Scientist: The target is a lipocalin/cytosolic fatty-acid binding domain-containing protein from Aphidius gifuensis: MVPIIGKYFYDKSEGFEKYLSKIGVSIDGEAIKHIGQSKPELEVALLDDKYTITVTNGNKTIVNSFKLGEKFTETLPIGAVLETIVSTDNEKFTFVSTLPDGNSVIREYLFTLEGITVSLSEKKFGVKATRWYKRKN

The starting design is a nanobody: QVQLVETGGGLVQPGGSLKLSCAASGSDLDLAYMGWYRQAPGKQRELVATMFGLFRIISEDSVKGRFTISRDNAKNTVYLQMNSLKPEDTAVYYCNARTPANLGKDYWGQGTQVTVSS

This is the structural model for those sequences.
């Protein structure tokens, strides 16, 4: 069984800056580039039936807690606030969120022994990206 | 309870500019989204621009580069700067705001008329 609870650090991305640019225009012209070059750390915790994901990027920390199947307000490191529902299928956690224009953004976290593969997609434009995290020992 | 009040509409010649303002007041002003929609006669209401976090969603190419959205969180106010106005920009402009998902509620202003005509 692949452990899901634990700490992870950013490894690499493909297509992330283009993905962010397509789903929205940054207030700061350099913000998308900075976000795309960031190296966040993740911590996944579970208490009873509530998951908590803590994302640390430099001196900023974002904490989101949720129960599977229940809509919650998610704060992303980019400062966006999304309505999100999370479901699971074994080691895959699927986050489905709705942007203000009605577009659906989908983030699939596949947990492996090596870390997490995050597949990003969205329905309106068909853009995709992938991010990888390694398990922190 | 949130109330949104739009100001800044009016009649302007083609090529002119207007700045719309929308001030939010009331209780529970934890607004996740603030932005602007418009509705031209006989058309569906469409998104013009909205702000959420560090991102802006700006609608179709027809307004891109001409309209700028900004927000003053201390005043709970969102602005729409409209430059190089064209007759096709004629519409009622509505302010929109949303609370966080767990409290999920859309709020709308009464609208302000923008008319671009000689």
């Amino acid at each position: 069984m692949v452990p899901i609870i634990g700490k992870y650090f950013y490894d690499k991305s493909e297509g992330f800056e283009k993905y962010l640019s397509k789903i929205g225009v940054s207030i700061d012209g350099e913000a998308i580039k900075h976000i795309g070059q960031s190296k966040p750390e993740l911590e996944v915790a579970l208490l009873d039936d509530k998951y908590t994901i803590t994302v640390t990027n430099g001196n900023k920390t974002i904490v989101n807690s949720f129960k599977l199947g229940e809509k919650f307000t998610e704060t992303l490191p980019i400062g966006a606030v999304l309505e999100t529902i999370v479901s699971t299928d074994n080691e895959k956690f699927t986050f489905v969120s709705t942007l203000p224009d009605g577009n659906s953004v989908i983030r699939e976290y596949l947990f492996t022994l090596e870390g997490i593969t995050v597949s990003l997609s969205e329905k309106k434009f068909g853009v995709k990206a992938t991010r990888w995290y390694k398990r922190k020992n | 309870q949130v109330q949104l009040v739009e100001t800044g509409g009016g009649l302007v010649q083609p090529g002119g500019s207007l700045k719309l303002s929308c001030a939010a007041s009331g209780s529970d002003l934890d607004l996740a989204y603030m932005g602007w929609y418009r509705q031209a006669p006989g058309k569906q209401r469409e998104l013009v621009a909205t702000m959420f976090g560090l991102f802006r969603i700006i609608s179709e190419d027809s307004v891109k580069g001409r309209f700028t959205i900004s927000r003053d969180n201390a005043k709970n106010t969102v602005y729409l700067q409209m430059n190089s106005l064209k007759p096709e920009d004629t519409a009622v402009y509505y302010c929109n705001a949303r609370t966080p998902a767990n409290l999920g509620k859309d709020y709308w202003g009464q609208g302000t008329q923008v008319t671009v005509s000689s």

How does it sit on the target?

Colleague: Every structure and binding outcome here is computed, and nothing has been measured. Numbering runs sequentially along each chain, without an antibody scheme. In the binder's CDR1, Ala32 touches target Val81, while Tyr33 hydrogen-bonds to the Val81 backbone and rests against Pro100. In CDR2, Thr50, Phe52, Phe55 and Ile57 cover a mostly nonpolar target patch of Ile78, Ala80, Leu99, Pro100 and Asp101. Framework Leu47 also meets Asp101, and CDR3 Arg98 forms a salt bridge with target Glu83.

Scientist: What does F52T do in CDR2?

Colleague: It is predicted to strengthen binding, and this mutant becomes the running best. Phe52 lies against target Ala80, Leu99 and Pro100, whereas threonine hydrogen-bonds to the Gly79 backbone and touches Val81. Binder Phe55 also gains target Ile23 and Gly79, and binder Arg56 reaches Val25, so the benefit may partly reflect how the loop settles.

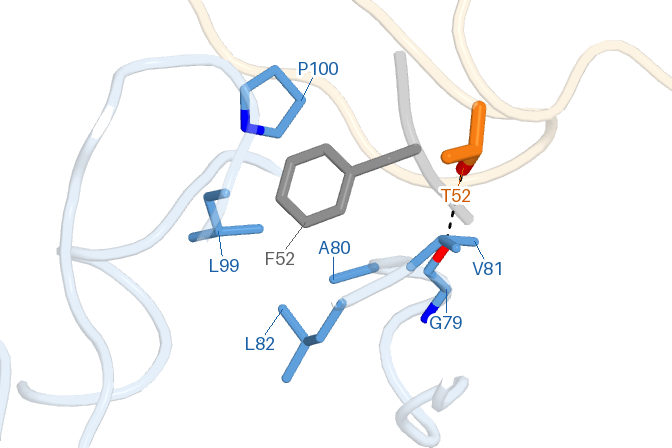
F52T, with the old side chain gray, the new one orange, and target residues including Gly79, Val81 and Pro100 blue. Each close-up shows one of several predicted models, with close polar atoms joined by dashes; only those that persist from model to model count as bonds in the text.

Scientist: And G104Y, in CDR3?

Colleague: Predicted binding is weaker, so glycine stays. The Gly104 backbone hydrogen-bonds to target Glu83. Tyrosine instead leans on Lys71 and Glu83, which apparently does not repay the lost bond.

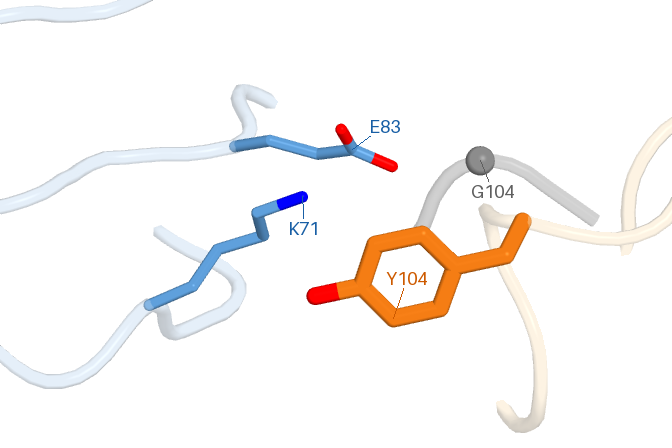
G104Y beside target Lys71 and Glu83.

Scientist: What about F55T in CDR2?

Colleague: The predicted effect is strongly negative. Phe55 spans target Ile23, Gly24, Ile78, Gly79, Ala80 and Leu99, and the mutant has no reliable binding mode. Threonine is probably too small to bridge those stretches of chain.

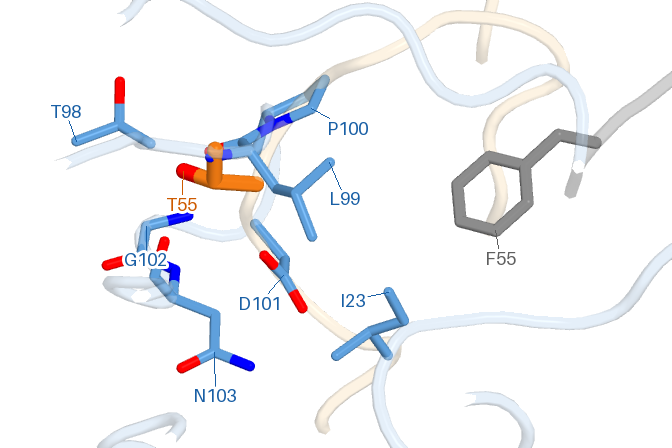
F55T laid onto the earlier design's pose, near target Ile23, Leu99 and Pro100.

Scientist: How does T50F fare, also in CDR2?

Colleague: It is a far poorer predicted binder. Thr50 sits against target Pro100, and with phenylalanine the nanobody cannot be placed with confidence. There may be no room for a ring here.

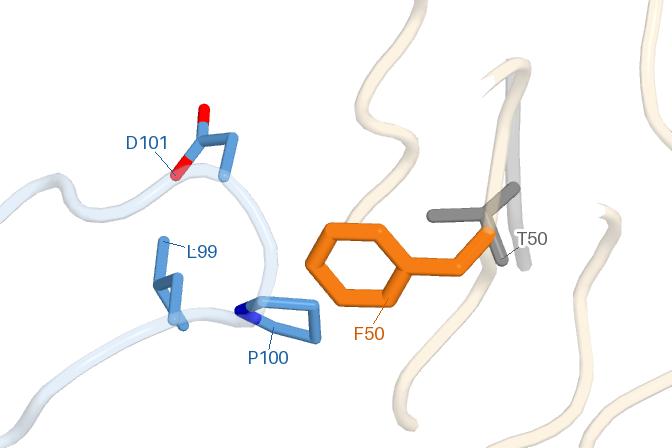
T50F with target Leu99, Pro100 and Asp101.

Scientist: What happens with G104S?

Colleague: Predicted binding is stronger, and G104S joins F52T in the running best. Where glycine bonds to target Glu83 through its backbone, serine also makes a hydrogen bond. Its small hydroxyl side chain plausibly suits the carboxylate at a distance where tyrosine's is too far out.

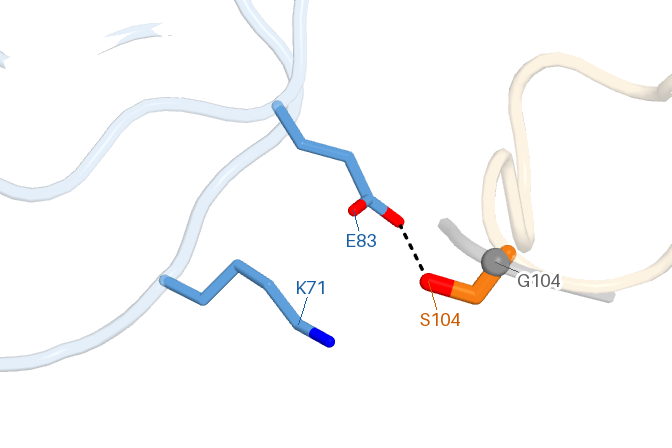
G104S beside target Lys71 and Glu83.

Scientist: And A32I in CDR1?

Colleague: The predicted effect is negative, so alanine remains. Both side chains touch target Val81, and the contacts do not explain the difference. Crowding by the branched isoleucine is one possibility.

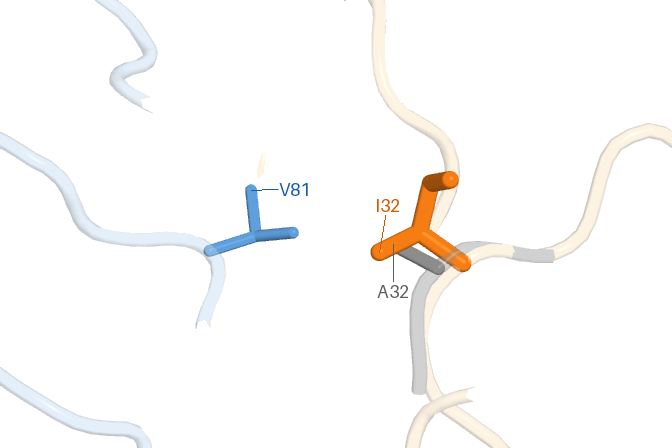
A32I next to target Val81.

Scientist: What about its neighbor, with Y33L?

Colleague: That is predicted to weaken binding greatly. Tyr33 hydrogen-bonds to the target's Val81 backbone while lying against Val81 and Pro100, and the mutant yields no dependable complex. Leucine is hydrophobic but lacks the flat ring and the hydroxyl, either of which could matter.

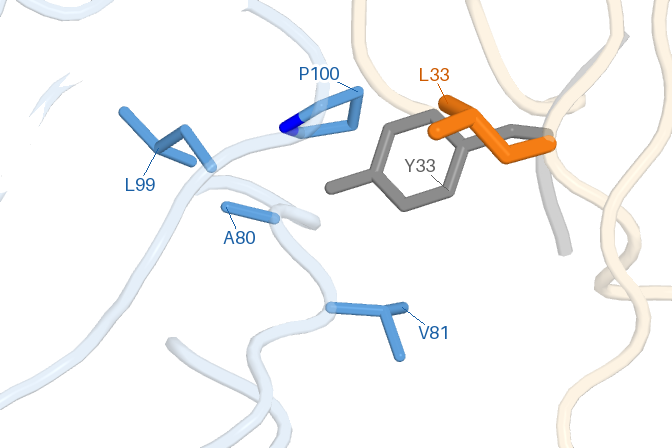
Y33L laid onto the earlier design's pose, near target Val81 and Pro100.

Scientist: How does F55N compare with the running best?

Colleague: Predicted binding is much weaker. The ring's broad contact, from target Ile23 across to Ile78 and Ala80, gives way to an uncertain placement of the whole binder. A short polar amide seems ill suited to this nonpolar surface.

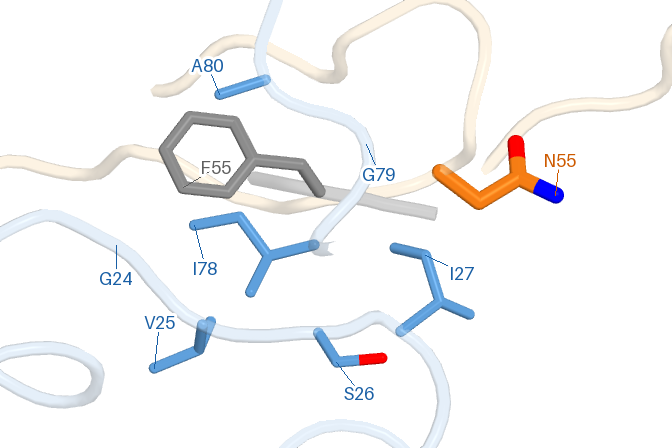
F55N laid onto the earlier design's pose, near target Gly24, Val25, Ile78 and Ala80.

Scientist: And F55Y?

Colleague: It is a poorer predicted binder, though less so than the threonine and asparagine mutants. Tyrosine keeps most of phenylalanine's contacts, adds target Val25 and hydrogen-bonds to the Ile23 backbone. However, both it and binder Ile57 lose target Leu99. Accommodating the hydroxyl may cost more in packing than the bond returns, and Phe55 stays.

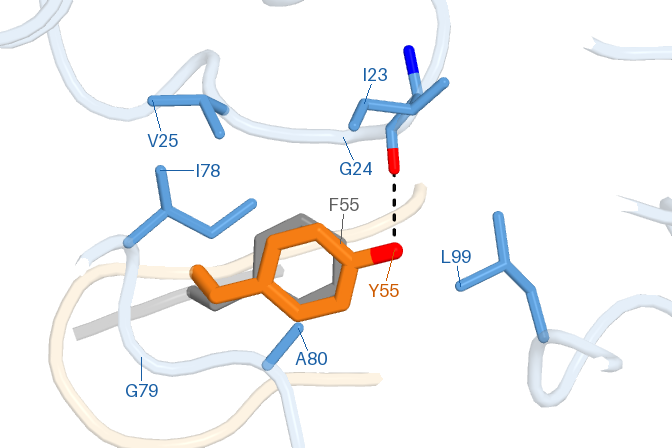
F55Y among target Ile23, Val25, Ile78 and Leu99.

Scientist: What does Y33N do?

Colleague: Its predicted effect is strongly negative. Asparagine only grazes target Val81 and Pro100, without tyrosine's bond to the backbone. Binder Leu54 and Arg56 pick up target Ile27 and Ser26 respectively, but Ser104 loses its bond to target Glu83. Together with Y33L, this suggests that the site needs tyrosine's reach and shape.

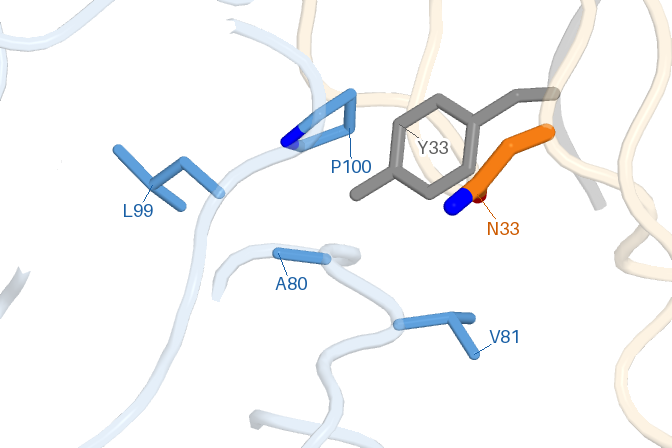
Y33N with target Ala80, Val81, Leu99 and Pro100.

Scientist: What comes of A32P?

Colleague: Predicted binding is far weaker. Proline still touches target Val81, but the nanobody shifts. Although binder Phe55 gains target Val25, Tyr33 no longer rests on target Val81, Leu103 leaves target Leu82, and the bond from Ser104 to target Glu83 breaks. Proline's constrained backbone may reshape CDR1 and unsettle CDR3 as well.

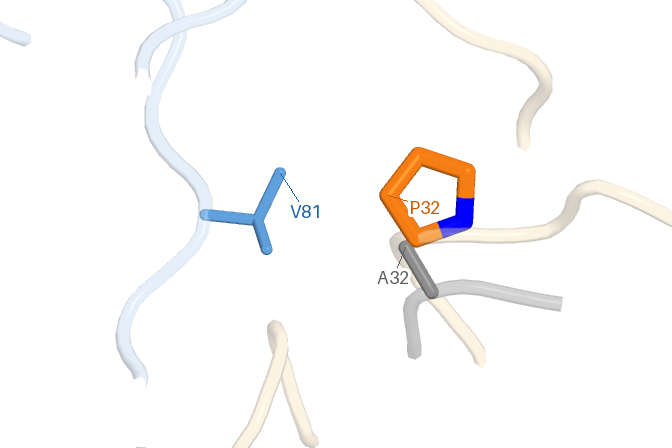
A32P next to target Val81.

Scientist: How about I57Y in CDR2?

Colleague: This mutant is a much poorer predicted binder. Ile57 covers target Leu99, Pro100 and Asp101, while tyrosine retains only Asp101. Binder Leu54 gains a backbone hydrogen bond with target Ile78, and Phe55 trades target Ile23 for Pro100. The large ring probably fits badly and rearranges the loop.

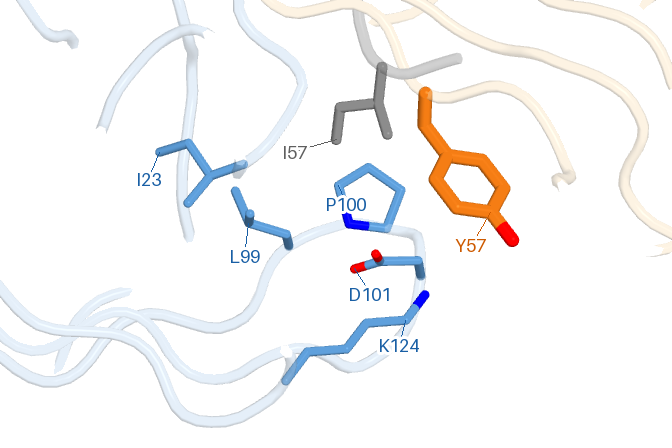
I57Y with target Ile23, Leu99, Pro100 and Asp101.

Scientist: And I57R?

Colleague: It is predicted to weaken binding sharply. No trustworthy arrangement emerges to replace isoleucine's contacts. Even with the target's acidic Asp101 nearby, a long charged side chain seems a poor substitute for compact packing against Leu99 and Pro100.

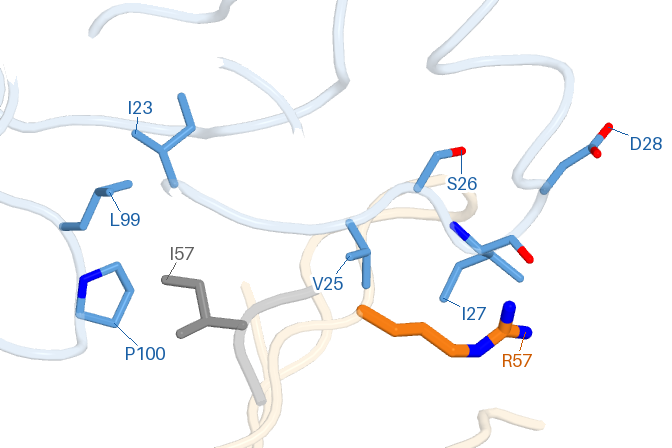
I57R laid onto the earlier design's pose, near target Ile23, Asp28, Leu99 and Pro100.

Scientist: What does T52Y do?

Colleague: Predicted binding is essentially unchanged, and the running best keeps threonine. Tyrosine exchanges the hydrogen bond to target Gly79 for contact with Ala80, Leu82, Leu99 and Pro100. Binder Leu54 gains target Ile78, while Phe55 loses target Ile23 and Leu99. These trades appear to cancel, so the benefit of F52T is unlikely to come simply from removing bulk.

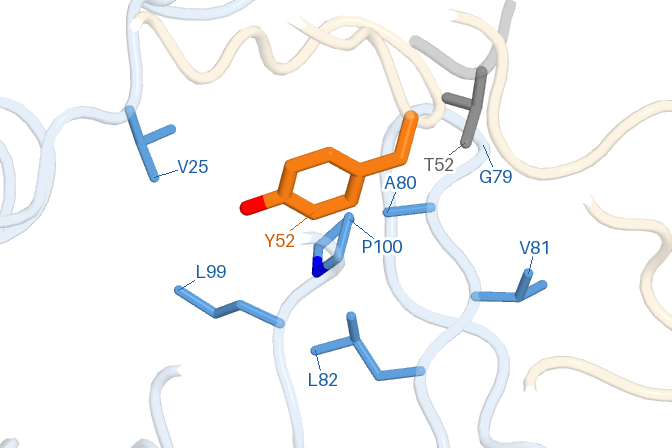
T52Y among target Gly79, Ala80, Leu82, Leu99 and Pro100.

Scientist: And R56G, in the same loop?

Colleague: The predicted effect is large and negative. Arg56 pairs backbone to backbone with target Val25 and touches Ile27, whereas the mutant finds no convincing docked position. Glycine could in principle make the same bond, so added flexibility or lost side-chain contact is the likelier cause.

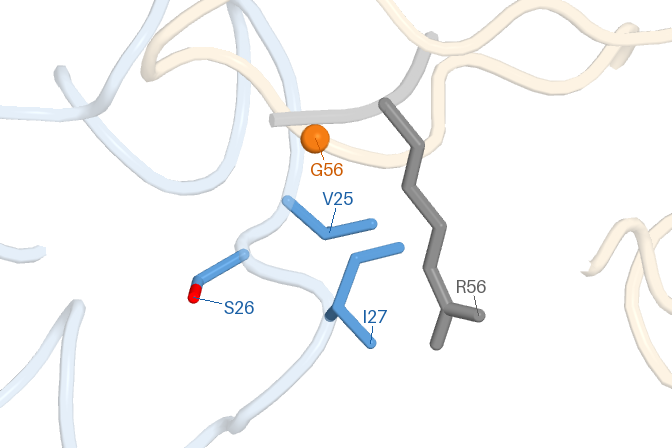
R56G laid onto the earlier design's pose, near target Val25, Ser26 and Ile27.

Scientist: What about I57L?

Colleague: It is a better predicted binder and becomes the running best. Leucine keeps isoleucine's contacts with target Leu99, Pro100 and Asp101 and adds Gly24. Binder Arg56 now touches target Ser26 and bonds with it backbone to backbone, while Phe55 gains target Val25 but gives up Ile23, Gly24 and Leu99. Moving the side-chain branch may preserve the nonpolar fit while letting CDR2 lie better along the target's loop.

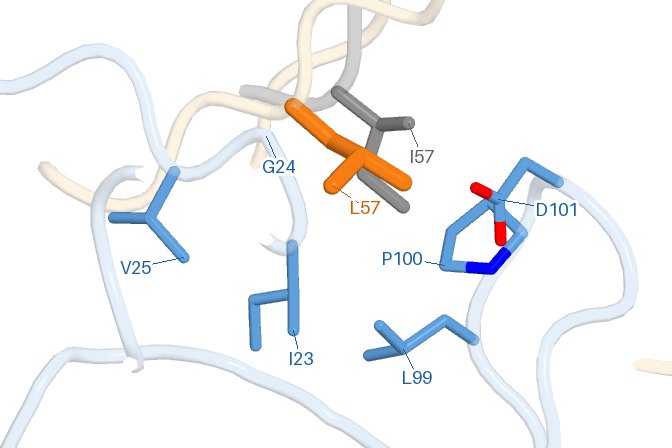
I57L with target Gly24, Leu99, Pro100 and Asp101.

Scientist: Which design is best overall?

Colleague: The one carrying F52T+I57L+G104S, with a confidently modelled interface and far stronger predicted binding than the start: QVQLVETGGGLVQPGGSLKLSCAASGSDLDLAYMGWYRQAPGKQRELVATMTGLFRLISEDSVKGRFTISRDNAKNTVYLQMNSLKPEDTAVYYCNARTPANLSKDYWGQGTQVTVSS

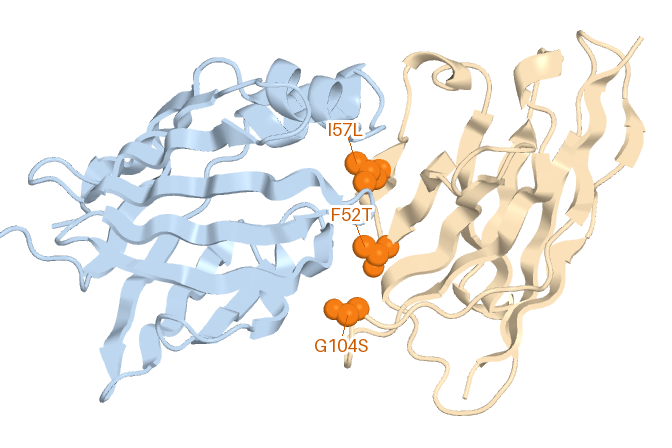
The whole final complex, with the target pale blue, the binder pale orange, and the side chains changed by F52T+I57L+G104S as orange spheres.

Scientist: So what does this target want from a binder?

Colleague: The predictions favor a closely fitted nonpolar center edged with hydrogen bonds, many to the target's backbone. In the center, they prefer tyrosine at binder position 33 against target Val81 and Pro100, phenylalanine at 55 over target Ile78 to Ala80, and leucine at 57 over target Leu99 to Asp101.

At one edge, binder Arg56 and Ile58 pair with the backbone of target Ser26 and Gly24. At another, Leu103 lies along target Val81 to Glu83, and a small serine at 104 bonds to Glu83. Framework Tyr37, Leu47 and Lys64 add contacts, though no mutant tests them, nor Ile58 or Leu103. Position 52 accepts threonine or tyrosine about equally.

The predictions disfavor bulk at 32, 50 and 104, proline at 32, glycine at 56, smaller replacements for the rings at 33 and 55, and tyrosine or arginine at 57. As F55Y suggests, an extra hydrogen bond need not help if nearby packing suffers.